Scientist: The target is a bacterial DUF479 domain-containing protein, and its site is a helical surface mixing hydrophobic and charged side chains.

The target sequence is MLVLLVKFVIISQIKFWKEVVSVSEEFEKCVADLKKKYQAIPEEKRQHFAERMQKKNFLRYKKIELIKGELLRLEARRAQLELCERSSELEEVEKKIILKKKKLLKCFDR

Our starting 72-residue minibinder is MSLKERAEEFIKELVEEGDDEDYELSPEQKEEIEKTLKEMLKKIEENLSLEEIKARIENAFRRLKEILKFLP

Computed backbone of the complex, before any changes:
Amino acid sequence: MLVLLVKFVIISQIKFWKEVVSVSEEFEKCVADLKKKYQAIPEEKRQHFAERMQKKNFLRYKKIELIKGELLRLEARRAQLELCERSSELEEVEKKIILKKKKLLKCFDR
Amino acid sequence: MSLKERAEEFIKELVEEGDDEDYELSPEQKEEIEKTLKEMLKKIEENLSLEEIKARIENAFRRLKEILKFLP
């Protein structure tokens, strides 16, 4: 009984860390793609383009900005917890970060 | 100068000089990042070296910049 519970916890941790790596790689790729697209726009026109995209799909824009705000706060919390060495709280924050990153990526679905 | 004050000075310098060649942060974005990084310093443990704190700040700064690059 106890040996099976320990094995289940270990397997769950491995799955969690694999997901963290996978999501992080997908997140970095998306940032690189967005940067490339943004760089193709002349600097003087970037503000106008951003305003047009905002108006084109206002609900998507608000959802993206909401998720970005939540991620900023979660990353601040993660950094604070890393200084405090509170591993159980850190894992909970990591789980929230991964979920929010997945939601943000879906807003930019390819 | 205290450890916290040195770390805050580092944050200020990092945000001012930390633009990527291919992406410039707006003044509003710099202010938001600086505020966020300063919040992480509220619970500094005294047994950490300044170098360890600076490394954690640099990692956090990189992560915050990535989030802000998600443009709608």
């Amino acid at each position: 009984m106890l040996v099976l519970l320990v094995k289940f916890v270990i397997i769950s941790q491995i799955k969690f860390w694999k997901e963290v790596v996978s999501v992080s790689e997908e997140f970095e790729k998306c940032v690189a793609d967005l940067k490339k697209k943004y760089q193709a726009i002349p600097e003087e026109k970037r503000q106008h383009f951003a305003e047009r995209m905002q108006k084109k799909n206002f609900l998507r824009y608000k959802k993206i900005e909401l998720i970005k705000g939540e991620l900023l706060r979660l990353e601040a919390r993660r950094a604070q917890l890393e200084l405090c060495e509170r591993s159980s709280e850190l894992e909970e924050v990591e789980k929230k970060i991964i979920l929010k990153k997945k939601k943000l990526l879906k807003c930019f679905d390819r | 100068m205290s450890l916290k004050e040195r770390a805050e000075e580092f944050i200020k310098e990092l945000v001012e000089e930390g633009d990527d060649e291919d992406y410039e942060l707006s003044p509003e974005q710099k202010e938001e990042i600086e505020k966020t990084l300063k919040e992480m310093l509220k619970k500094i443990e005294e047994n950490l070296s300044l170098e360890e704190i600076k490394a954690r700040i640099e990692n956090a700064f990189r992560r915050l910049k990535e989030i802000l690059k998600f443009l709608p």

Colleague: All structures and binding effects here are predicted, not measured. Each variant mutates the template, meaning the best binder so far.

Scientist: Would Glu24Pro, Ile53Leu and Lys69Met leave it binding any differently?

Colleague: Yes, more strongly, by prediction, so this becomes the template. In helix 3, Leu53 rests more fully against target Leu83, and Met69 reaches beyond target Val31 to Lys35 and Tyr38. Loop residue Pro24 only grazes target Arg46. No single mutation can take the credit.

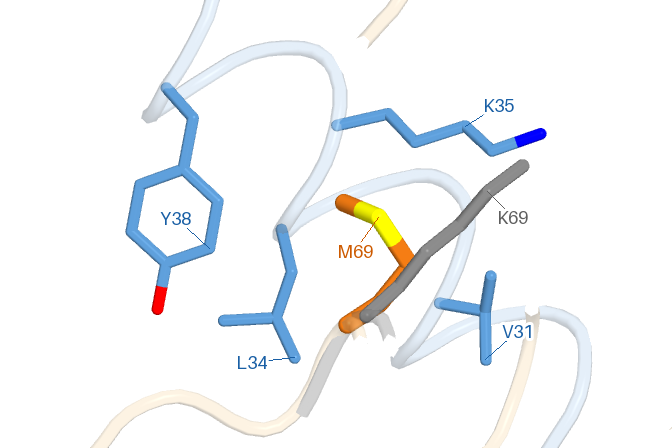
Lys69Met near target Val31, Lys35 and Tyr38, with the old side chain gray, the new orange and target residues blue. Dashes in these pictures mark polar contacts in a single prediction; the text follows the consensus of the predictions, so the two can differ.

Scientist: In the model, do Ile44Met, Ile67Met and Leu68Phe tighten or loosen the complex?

Colleague: They loosen it greatly, leaving no reliable placement. The template's Ile44 touches target Leu83, Ile67 nestles among target Lys68, Leu71, Leu72 and Glu75, and Leu68 brushes that patch. The new shapes may fit poorly.

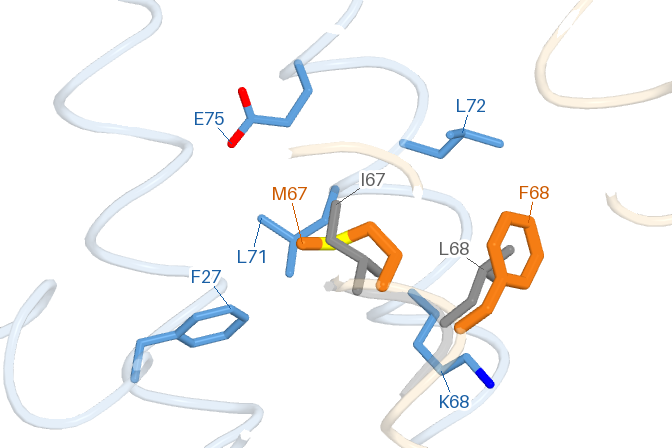
Ile67Met and Leu68Phe near target Lys68, Leu71 and Leu72.

Scientist: Explain briefly how Met40Leu, Ile67Trp and Pro72Ile change binding.

Colleague: They erode predicted binding severely, and the arrangement becomes uncertain. Tryptophan may overcrowd Ile67's niche, but Met40's contacts with target Ala79 and Gln80, and Pro72's with target Tyr61 and Ile64, are also at stake.

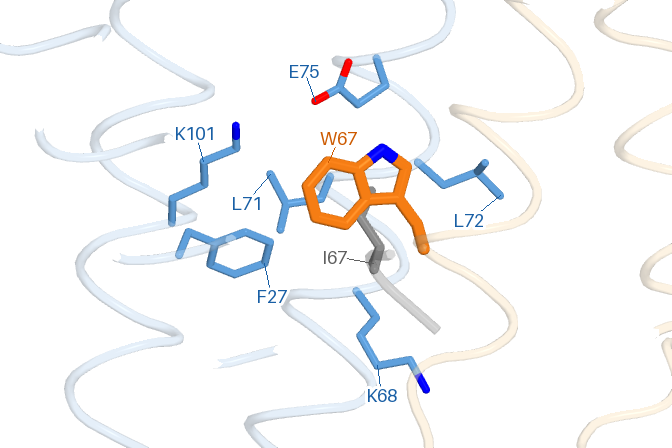
Ile67Trp near target Leu71, Leu72 and Glu75.

Scientist: Is the interaction likely to be reinforced by Arg63Asn, Met69Lys and Phe70Val?

Colleague: No, it is predicted to stay about the same. Asn63 loses the salt bridge to target Glu82, and Lys69 packs less. Val70 keeps part of phenylalanine's hydrophobic pocket, target Phe27, Leu34, Leu104 and Phe108, while binder Asp20 gains a bridge to target Lys35. Gains and losses may cancel.

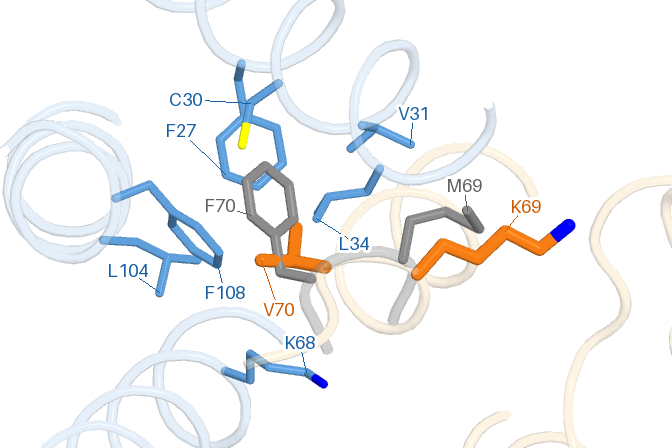
Phe70Val and Met69Lys near target Phe27, Val31 and Phe108.

Scientist: Would Arg63Lys alone make it bind differently?

Colleague: No, essentially no differently in the model. On helix 3, lysine still touches target Glu75 and faces the like charge of Arg78, but loses the Glu82 bridge, which therefore seems dispensable.

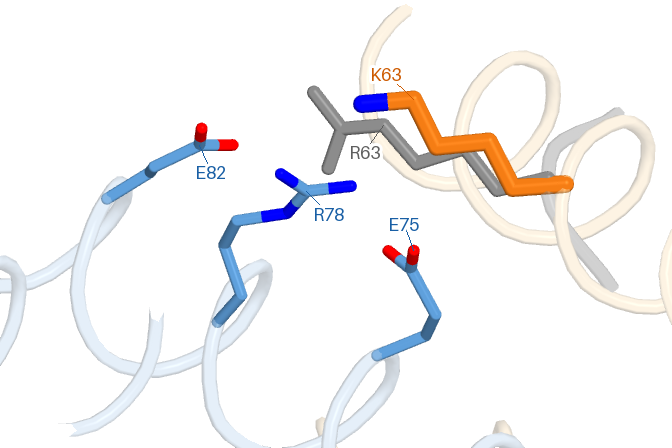
Arg63Lys near target Glu75, Arg78 and Glu82.

Scientist: Does Phe70Ser tighten or loosen the modelled complex?

Colleague: It loosens it greatly. From the binder's final loop, phenylalanine contacts target Phe27, Cys30, Val31, Leu34, Leu104 and Phe108. Serine retains only Phe108 and the backbone hydrogen bond with target Lys68, probably leaving the pocket underfilled.

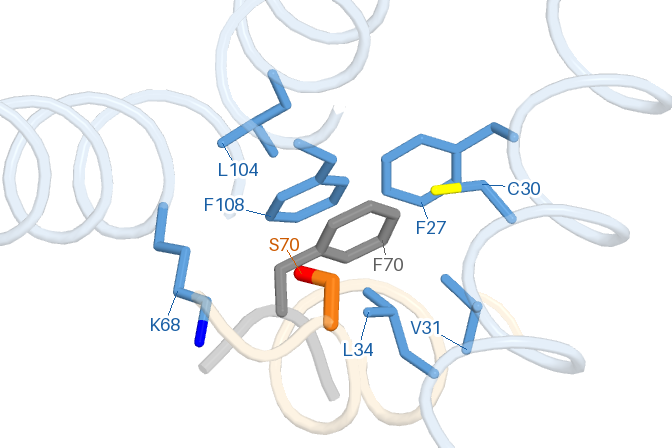
Phe70Ser near target Phe27, Lys68 and Phe108.

Scientist: How do Glu32Lys, Met69Lys and Phe70Ile change binding?

Colleague: They erode predicted binding. Lys32 in helix 2 still touches target Leu72, while Lys69 has no lasting contact. Ile70 loses target Cys30, Leu34 and Leu104, suggesting a poorer fit, though the charge changes could also matter.

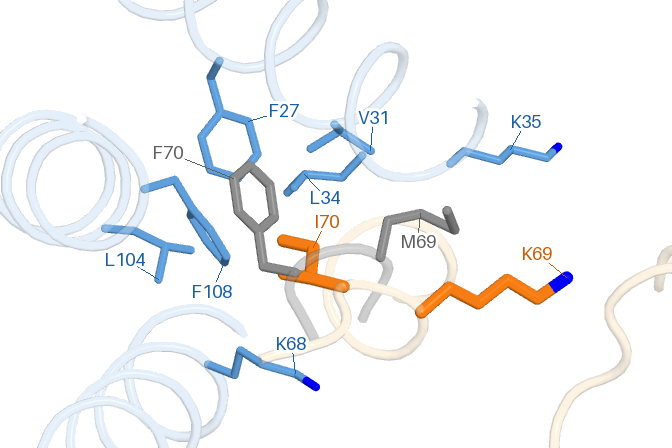
Phe70Ile and Met69Lys near target Val31, Leu34 and Leu104.

Scientist: Is Phe70Tyr likely to reinforce the interaction?

Colleague: No, it is predicted to undermine it badly, and no dependable bound structure emerges. The only addition is a hydroxyl, which may be costly to bury in a hydrophobic pocket.

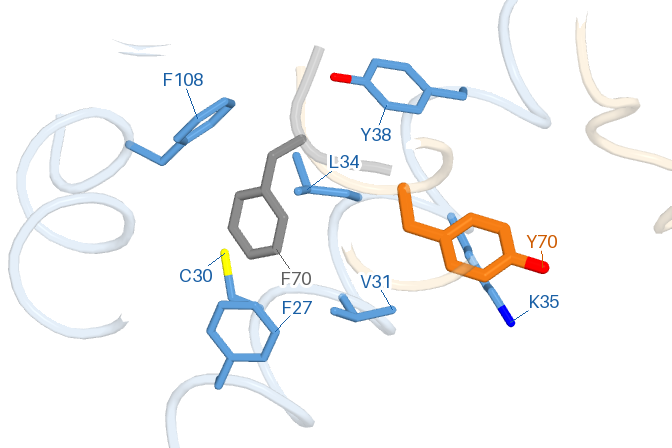
Phe70Tyr, laid onto the template's pose, near target Phe27, Leu34 and Phe108.

Scientist: Would Tyr23Met, Lys43Asn and Phe70Tyr bind differently from the template?

Colleague: Yes, far more weakly, by prediction. Tyr70 hydrogen-bonds to the backbone of target Leu104 and Leu105 but loses Phe108 and the Lys68 bond. Met23 trades target Arg46 for Lys35, and Asn43 gives up a faint contact with target Gln80. Given its effect alone, tyrosine is the likeliest cause.

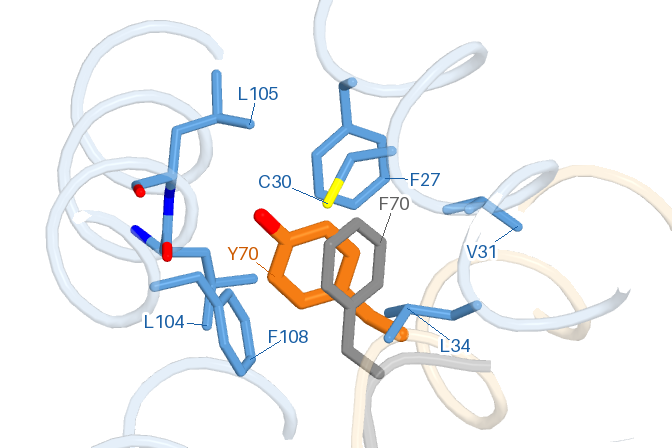
Phe70Tyr near target Leu104, Leu105 and Phe108.

Scientist: Do Arg56Lys, Met69Asp and Phe70Tyr tighten or loosen the computed complex?

Colleague: They loosen it greatly, and the new contacts cannot be trusted. The template's Arg56 bonds to target Glu82's backbone, and Met69 covers target Val31. Changing these may add to tyrosine's cost.

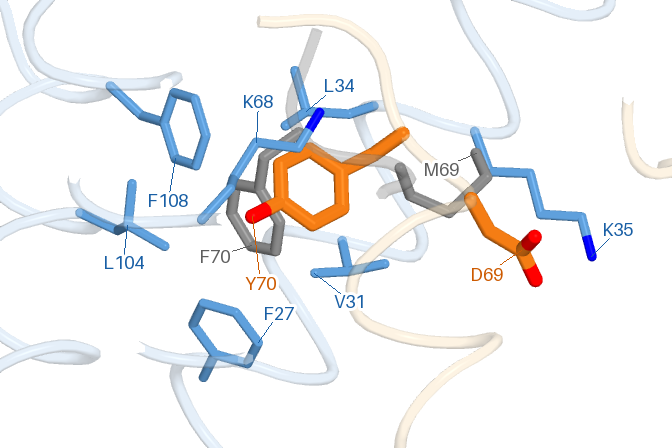
Phe70Tyr and Met69Asp near target Val31, Lys35 and Phe108.

Scientist: What does Leu71Tyr do?

Colleague: It leaves predicted binding about as is. This binder loop residue still lies against target Tyr38, but exchanges its hydrogen bond there for one to target Leu34's backbone, and adds packing on Leu34. The extra contact brings no evident benefit, so leucine stays.

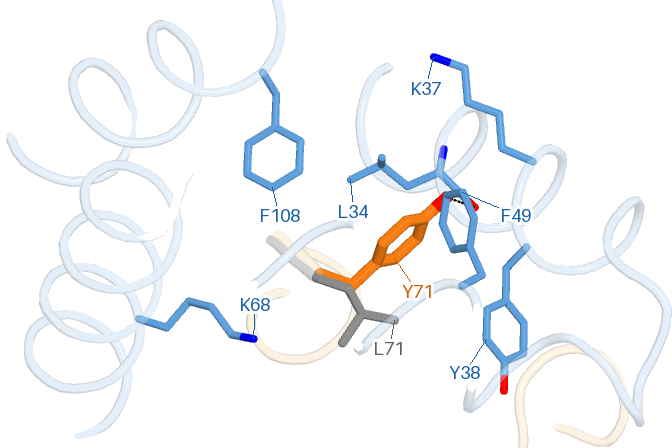
Leu71Tyr near target Leu34 and Tyr38.

Scientist: Is Met69Lys alone likely to reinforce the interaction?

Colleague: Yes, reinforcement is predicted, making this the template. Lysine gives up methionine's packing and only skims target Val31 and Leu34. However, binder Asp20 gains a salt bridge to target Lys35, and binder Tyr23 settles against target Leu34 and Lys35. Methionine may have obstructed that loop. This reversal suggests the first variant's gain comes from Pro24, Leu53 or both, and that Lys69 may mask a cost in the Val70 variant.

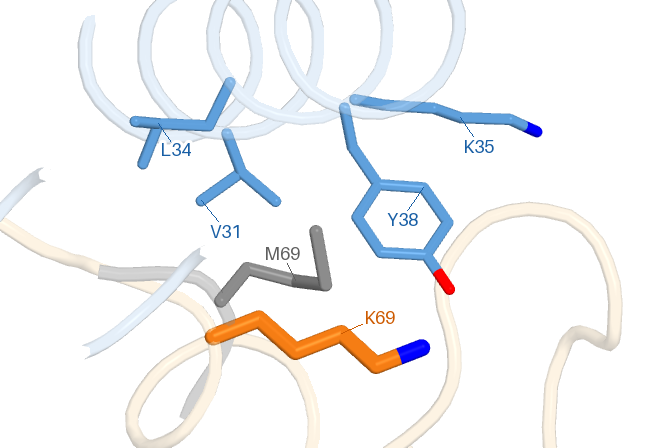
Met69Lys near target Val31, Leu34 and Lys35.

Scientist: Would Leu64Met leave it binding any differently?

Colleague: Yes, more strongly in the model, and it joins the template. This helix 3 position keeps target Leu72 and Glu75 and adds Ala76. The longer, flexible side chain probably extends the hydrophobic packing along the target helix.

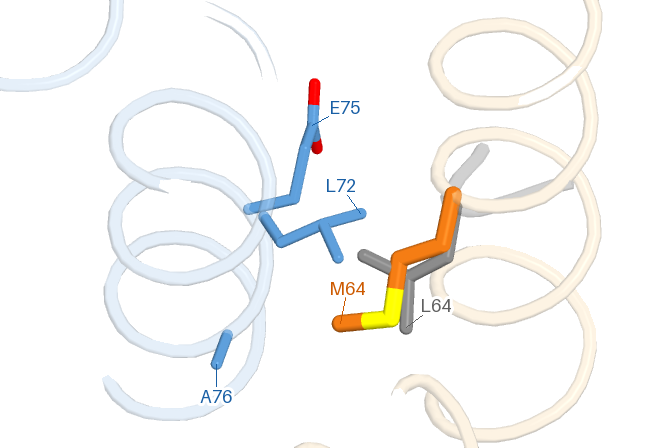
Leu64Met near target Leu72, Glu75 and Ala76.

Scientist: Does Phe70Glu tighten or loosen the modelled complex?

Colleague: It loosens it greatly. Glutamate touches only target Lys68 and Phe108, and binder Glu66 loses its bridge to target Lys101. Burying a charge in this pocket is probably too costly.

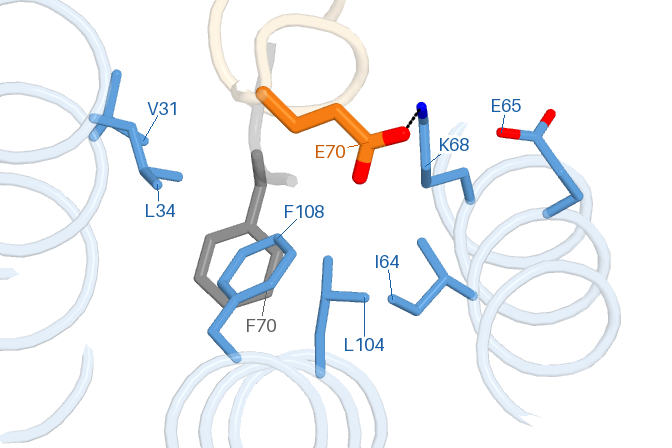
Phe70Glu near target Lys68, Leu104 and Phe108.

Scientist: How does Phe70Met change binding?

Colleague: It erodes predicted binding. Methionine reaches nearly the same pocket residues, so its own contacts hardly explain the drop. A rigid ring may suit target Phe27 and Phe108 better, and binder Glu66 again loses its bridge.

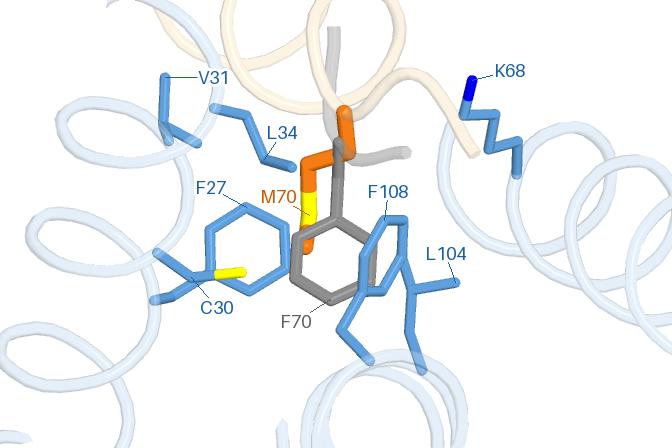
Phe70Met near target Phe27, Cys30 and Phe108.

Scientist: Are Tyr23Trp, Ile67Val and Phe70Ser likely to reinforce the interaction?

Colleague: No, they are expected to undermine it severely. Trp23 trades target Phe49 for Val31, the shorter Val67 loses target Leu72 and Glu75, and Ser70 keeps only target Phe27 and Phe108. Serine alone could account for this, so the others are hard to judge.

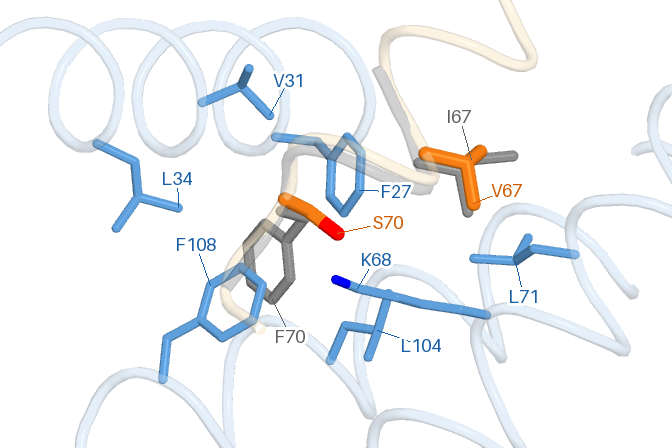
Phe70Ser and Ile67Val near target Phe27, Leu71 and Phe108.

Scientist: Would Met40Asp make it bind differently?

Colleague: Yes, more weakly, by prediction. From helix 2, methionine lies across target Ala76, Ala79 and Gln80. Aspartate keeps Ala76 and hydrogen-bonds to Gln80, but a short, charged group probably covers these alanines poorly. Binder Arg56 also loses its bridge to target Glu82.

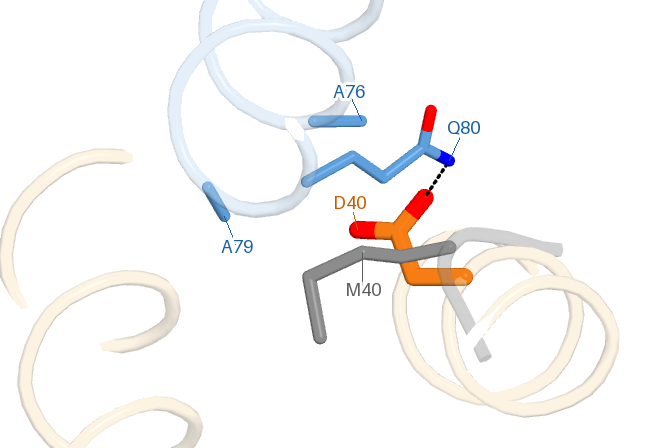
Met40Asp near target Ala76, Ala79 and Gln80.

Scientist: Which design is best overall?

Colleague: The one carrying Glu24Pro, Ile53Leu and Leu64Met, with Lys69 as at the start. It is predicted to bind far better than the starting design, with a confidently modelled interface.

Its sequence is MSLKERAEEFIKELVEEGDDEDYPLSPEQKEEIEKTLKEMLKKIEENLSLEELKARIENAFRRMKEILKFLP

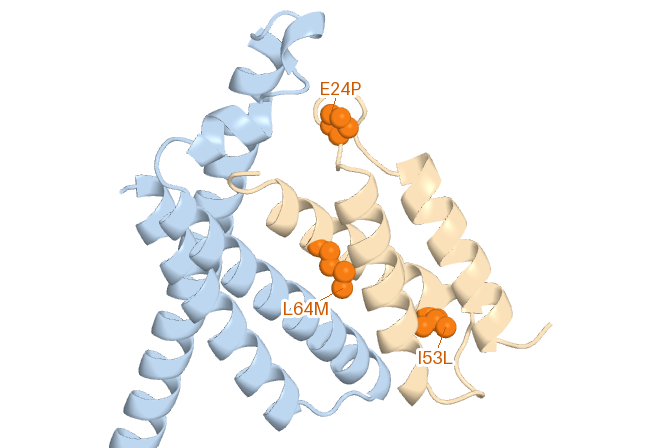
The whole final complex, target pale blue and binder pale orange, with Pro24, Leu53 and Met64 as orange spheres.

Scientist: So what does this target want from a binder?

Colleague: The predictions favor phenylalanine at binder position 70, in the pocket around target Phe27, Val31, Leu104 and Phe108. Serine, glutamate and tyrosine are most worth avoiding there, and even methionine falls short. Along the target helix from Leu72 to Leu83, they favor hydrophobic coverage, with methionine at binder position 64 and methionine over aspartate at 40. Keeping binder Ile67, Pro24 and Leu53 looks prudent, although none is tested alone.

They also favor lysine over methionine at binder position 69, apparently letting binder Asp20 and Tyr23 engage target Lys35. Binder positions 63 and 71 are more forgiving, accepting lysine and tyrosine respectively with little predicted change.